# Exploring a minibinder for a DUF2344 protein

The target is a bacterial DUF2344 domain-containing protein.

Target sequence: MVNQNLEVVFSKKDAMKFISHLDLLRLFQRAIRRAGLPIAYTCGFSPRPKISFKRALKLGVESDNEEVSFFINGWVKPEDFKVKFQQQLPEGIIINTVRII

Starting binder: QLNLSGGHLLAFRAYIDPLKGLPEKFVEKYARGVLKKFPEKDIEKLIRLLKKLARAVENKASEEEIERLKVEIFNFRQKIEPGTDEDIEFLNQ

Predicted structure:
Amino acid sequence: MVNQNLEVVFSKKDAMKFISHLDLLRLFQRAIRRAGLPIAYTCGFSPRPKISFKRALKLGVESDNEEVSFFINGWVKPEDFKVKFQQQLPEGIIINTVRII
Amino acid sequence: QLNLSGGHLLAFRAYIDPLKGLPEKFVEKYARGVLKKFPEKDIEKLIRLLKKLARAVENKASEEEIERLKVEIFNFRQKIEPGTDEDIEFLNQ
């Protein structure tokens, strides 16, 4: 079975600069499910998409260099990931780059 | 009046305490971003509640009034998307 780990760099702007860390996690979990991407899930009683933030968000500050990783069960072209994921995100969250790591 | 455990108290702080400073001019954009794929009625209710909180803060309402609004928002937010033990583990990283 082929697996990918994708590093995603994103911006948070406008009203989304106020998003709490937990709300952003929930928003990304919902968006990745709606995008139909082959995200890997955690084990246990309540499986969740494998999403990992490098650091906690700074509340109330716009940023262009936030980092998050997605663990993909299979293979997805980074540009396809970017397009499909962006389509499920609100204004103010912008996917800048996606790369395999 | 919330009956919070330690884990639920952390979830409350992760959801609600940041929102007490949300300027009214961003409330609708914030709510629609966070709940983009939820039923419109849930989005509209969050907007109404957040606008009430923003106005109460701007008008320097009592701490009791502000806390009551935060509790109402927390209860609504937990109702539509409950926090989990994994959320608590994530916040503790």

All structures and binding effects here are computed predictions, not experimental measurements.

## 1. L22Y and D87Y

What happens when tyrosines replace the binder's loop residue L22 and helix 5 residue D87?

Result: The pair is predicted to diminish binding greatly. Originally, binder L22 rests against target F18, while D87 contacts target L22 and forms a salt bridge with target R26. Tyrosine cannot supply that negative charge, but the variant has no reliable pose, and either swap could be responsible.

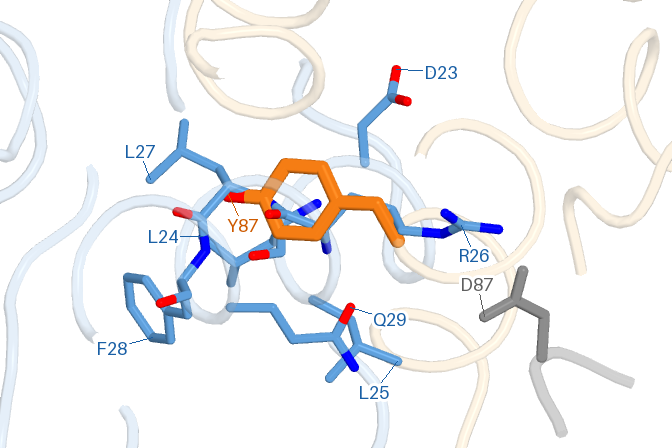
D87Y overlaid on the starting pose near target R26, with the old side chain gray, the new one orange and target residues blue. The close-ups each come from a single predicted structure, whose polar contacts are dashed; the discussion ignores those that don't recur across predictions.

## 2. Y15M

Can methionine stand in for Y15 in the binder's helix 1?

Result: This variant is predicted to bind far more weakly. Y15 lies against target L22 and D23. Its ring may provide support that this sequence needs, though the variant cannot be placed confidently enough to tell.

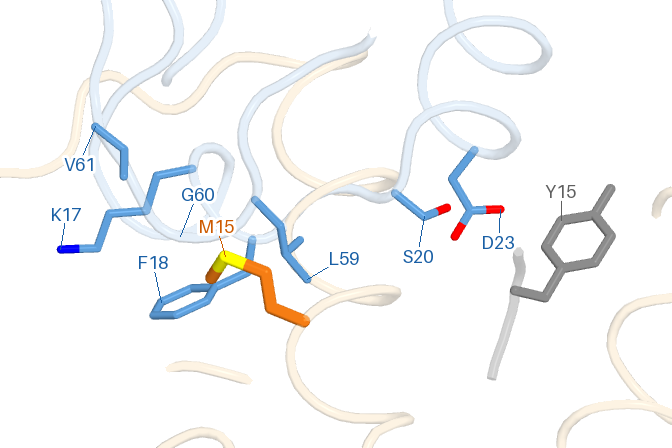
Y15M overlaid on the starting pose near target S20 and D23.

## 3. P18L

How does leucine fare in place of P18, also in helix 1?

Result: The swap is computed to be strongly unfavorable. Proline nestles against target S20 and L59. A longer side chain might crowd that spot, but no dependable pose emerges to confirm it.

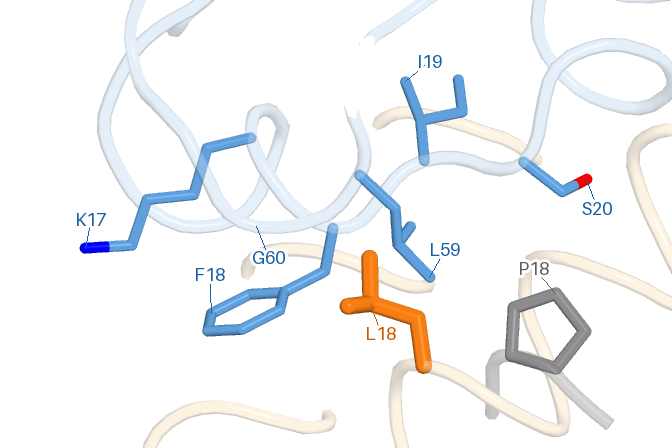
P18L overlaid on the starting pose near target S20 and L59.

## 4. E81V and T84W

What if two polar binder loop residues become hydrophobic, through E81V and T84W?

Result: Predicted binding diminishes sharply, leaving no trustworthy pose. E81 originally forms salt bridges with target R26 and R30, while T84 only grazes target R26 and R48. Losing an acid beside these arginines is a plausible cost, although the bulky tryptophan may contribute.

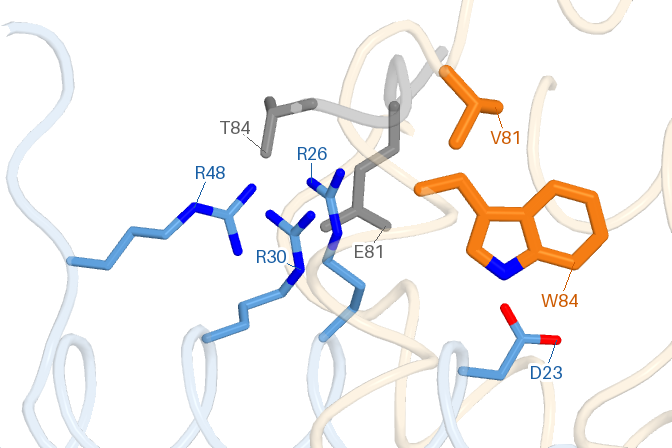
E81V and T84W overlaid on the starting pose near target R26, R30 and R48.

## 5. F26M

What follows when flexible methionine replaces F26 in the binder's helix 2?

Result: The swap is predicted to boost binding greatly, and this variant becomes the working design. M26 keeps the ring's contacts with target A15 and F18 but leaves target D14. Binder K29 and Y30 now reach target A15, and binder K36 reaches target P90, while a salt bridge and a hydrogen bond to target R26 disappear. Methionine may let its neighbors settle differently in this particular sequence.

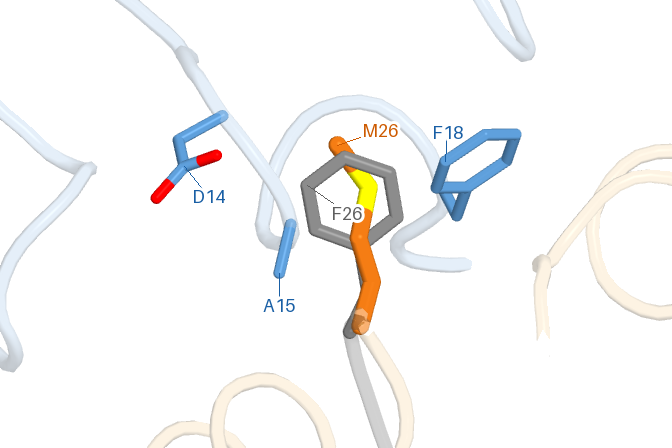
F26M beside target D14, A15 and F18.

## 6. K36R

Does K36R, which keeps a positive charge in a binder loop, make a difference?

Result: Predicted binding is essentially unchanged, so K36 stays. Both side chains touch target P90. Lysine hydrogen-bonds to the target backbone at L89, whereas arginine does so at Q87 and Q88. Arginine also approaches the positive target R34, which may offset any benefit.

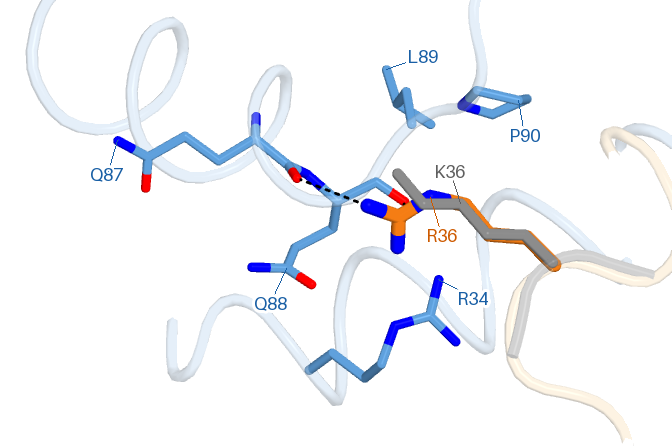
K36R among target R34, Q87, Q88, L89 and P90.

## 7. P18V and E81D

What comes of combining P18V in helix 1 with E81D, which shortens a loop acid?

Result: The combination is computed to be highly unfavorable. In the working design, P18 touches target L59, and E81 engages target R26 and R30. Valine could alter the local backbone, or aspartate could reach less well, but without a credible pose the cause stays open.

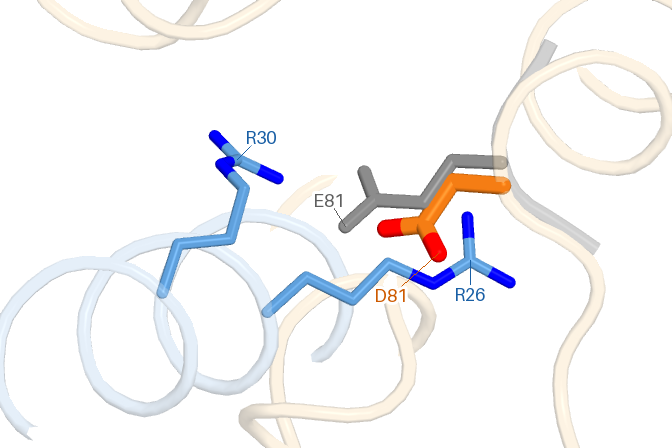
E81D overlaid on the working design's pose near target R26 and R30.

## 8. K37G

What does removing a binder loop side chain with K37G do?

Result: The variant is predicted to bind more tightly and becomes the working design. K37 lies against target R34, which glycine hardly touches. Removing a positive charge there may relieve repulsion, and glycine may let the loop relax. Elsewhere, binder A14 and Y15 gain hydrogen bonds to target S20 and R26, respectively, while binder Q78 loses its bond to that arginine.

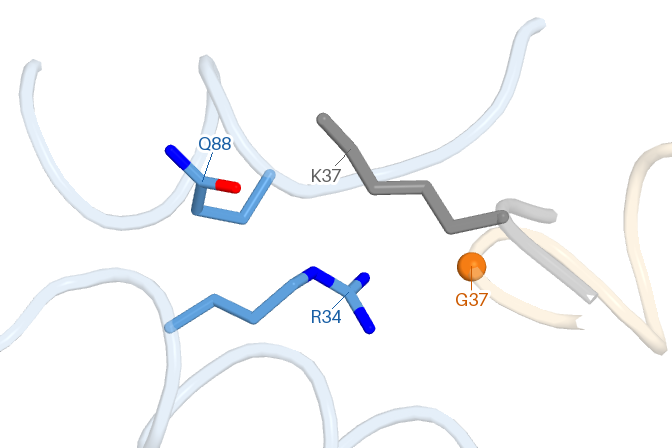
K37G near target R34 and Q88.

## 9. G21A

How does adding a methyl group to helix 1, through G21A, affect binding?

Result: The swap is computed to be about neutral and is not kept. Glycine and alanine both merely brush target F18. Binder Y15 loses its contacts with target R26, at no apparent cost.

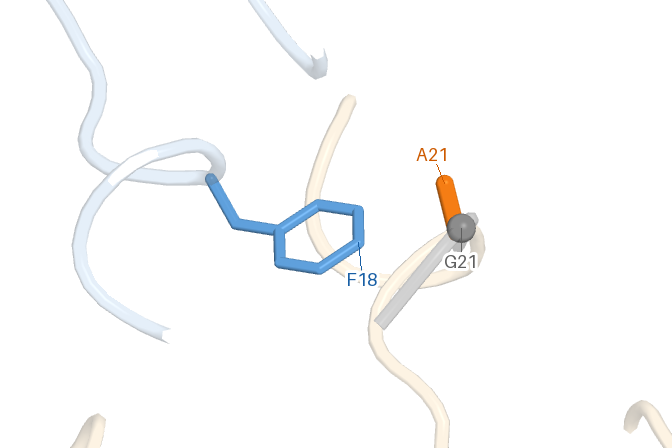
G21A beside target F18.

## 10. G83Y

What about a large ring in a binder loop, with G83Y?

Result: Predicted binding stays about level, and G83 remains. Glycine skims target R26, and even tyrosine only skims target L22 and R26, so the ring probably buries little surface.

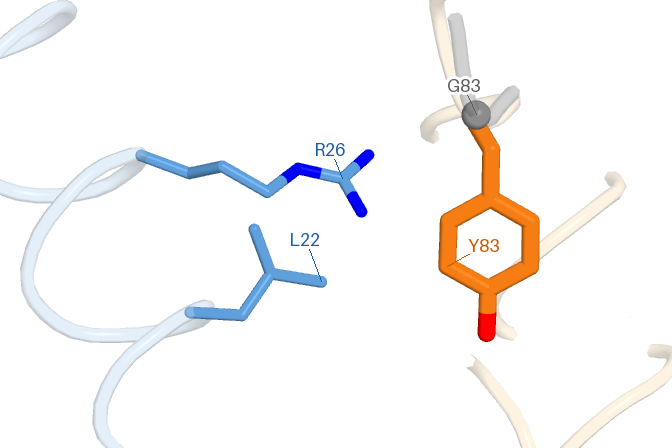
G83Y near target L22 and R26.

## 11. M26E and E81D

How does the binder respond to M26E in helix 2 together with the loop swap E81D?

Result: It is predicted to bind much more weakly. M26 packs against target A15 and F18, whereas glutamate scarcely reaches the alanine and leaves the ring. D81 retains the salt bridges to target R26 and R30. This suggests that charge suits the nonpolar patch poorly, though neither swap is tested alone.

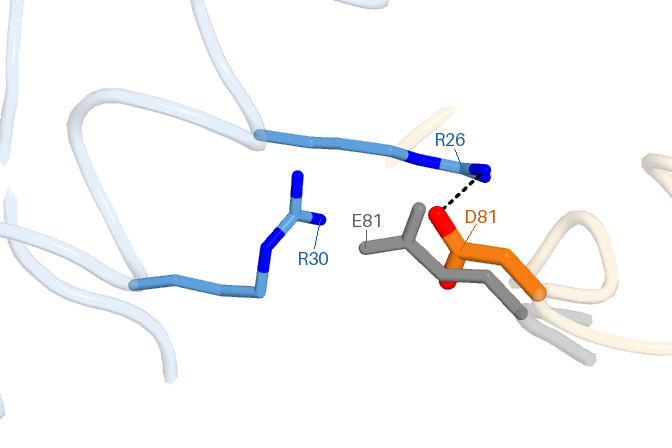
E81D beside target R26 and R30.

## 12. G33N and F90N

What happens with asparagine at both G33 in helix 2 and F90 in helix 5?

Result: Together they are predicted to diminish binding. N33 makes firmer contact than glycine with target M16 and P90 and hydrogen-bonds to the backbone of target E91. N90 trades the ring's packing against target H21, L22, L25 and F53 for a hydrogen bond to the backbone of target I51. The lost hydrophobic contact may outweigh these additions.

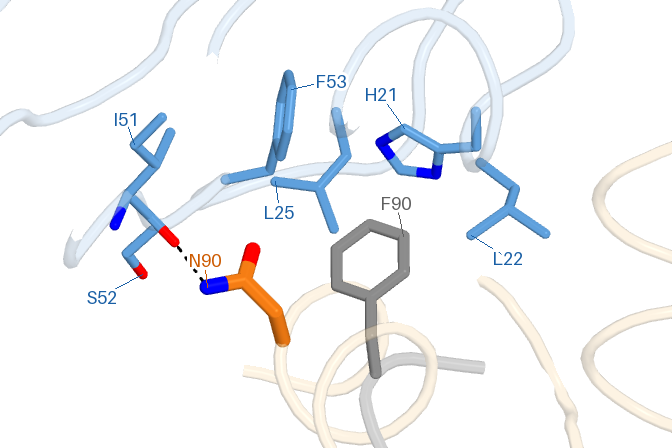
F90N among target H21, L22, L25, I51 and F53.

## 13. V71K

Does adding a charge to helix 4 with V71K matter?

Result: The computed effect is negligible, and V71 stays. Neither side chain makes lasting contact with the target, which probably explains the tolerance.

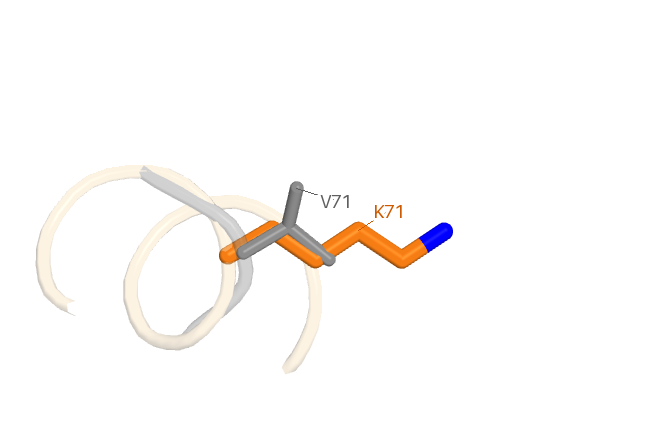
V71K, with no target residue close enough to be drawn.

## 14. E86D

What does shortening an acid in helix 5, through E86D, change?

Result: The variant is predicted to bind about equally well and is not carried forward. E86 hydrogen-bonds to target T42 and leans on target R48, while aspartate hardly reaches either. These contacts may be dispensable, or a new backbone hydrogen bond from binder K36 to target R34 may compensate.

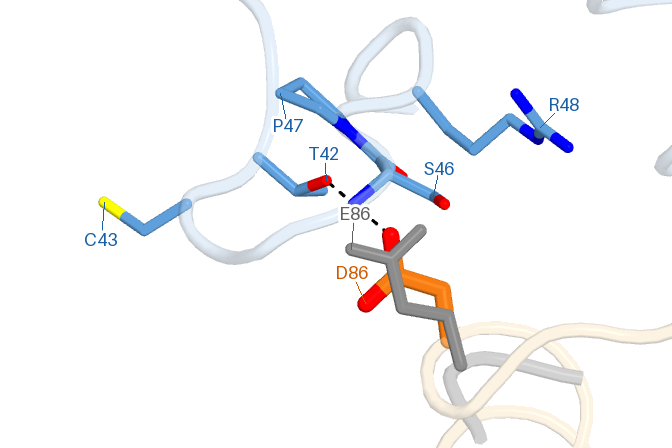
E86D near target T42, S46 and R48.

## 15. Y15M and M26F

What if Y15M in helix 1 accompanies M26F, which restores the ring in helix 2?

Result: The pair is computed to be favorable and enters the working design. M15 keeps tyrosine's contacts with target L22 and D23 but loses those with target R26. Binder F26 adds target D14 to its contacts with target A15 and F18. The contacts do not readily explain the gain, since earlier single swaps favored Y15 and M26. Context evidently matters, as this sequence differs from variant 2 only by K37G.

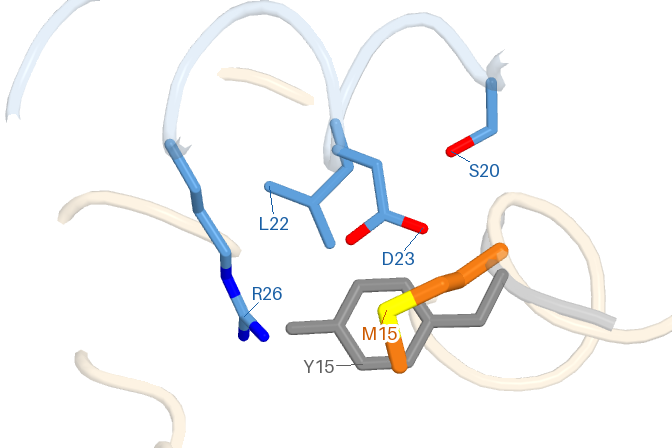
Y15M beside target L22, D23 and R26.

## 16. V34M and L35D

How do the neighboring helix 2 swaps V34M and L35D fare?

Result: They are predicted to diminish binding and are set aside. M34 keeps valine's contacts with target D23 and R30 but loses target I19. Binder position 35 only grazes target R30 either way. Poorer packing or aspartate's low helix propensity could be responsible.

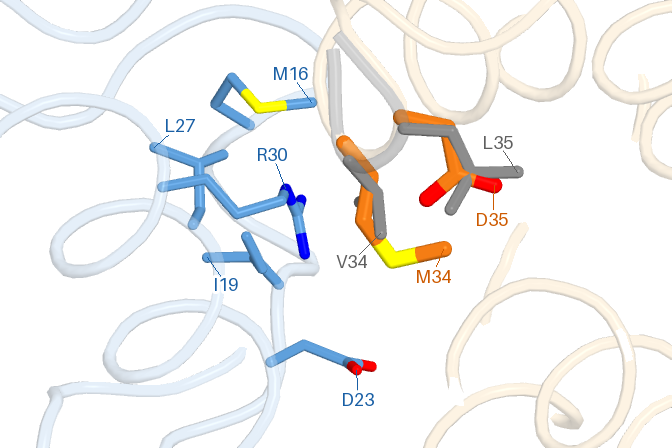
V34M and L35D near target I19, D23 and R30.

## What this target wants

The best design is variant 15, which differs from the start by Y15M and K37G and is predicted to bind far more tightly.

Final binder: QLNLSGGHLLAFRAMIDPLKGLPEKFVEKYARGVLKGFPEKDIEKLIRLLKKLARAVENKASEEEIERLKVEIFNFRQKIEPGTDEDIEFLNQ

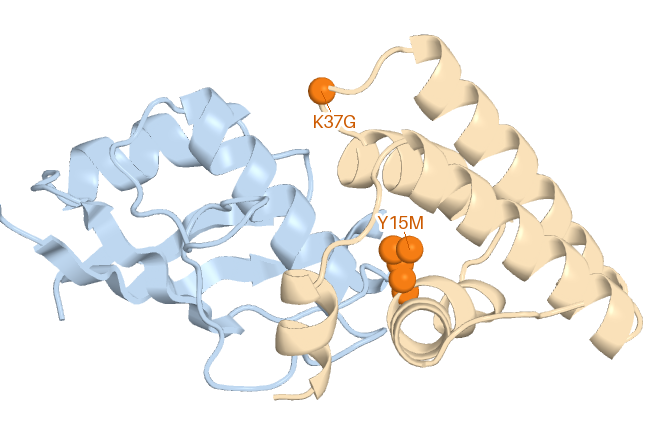
The final complex, with the target pale blue, the binder pale orange and the side chains that differ from the start as orange spheres.

The predictions favor hydrophobic binder side chains on two patches. Binder L22, P23, F26 and Y30 gather around target F18. Binder M15, F90 and L91 cover target L22, with F90 also reaching target L25 and F53. At binder positions 15 and 26, the choice between methionine and an aromatic ring appears to depend on the surrounding sequence.

They also favor complementary charges. Binder E81 pairs with target R26 and R30, and binder D87 with target R26 and R48. Binder K29 and R77 meet target D14 and D23, respectively. Near target R34, glycine is preferred to lysine at binder position 37.

The predictions argue for keeping binder P18. Less certainly, because the evidence comes from paired swaps, they argue against polar residues at binder positions 26 and 90, and against replacing binder E81, D87 or the V34 and L35 pair.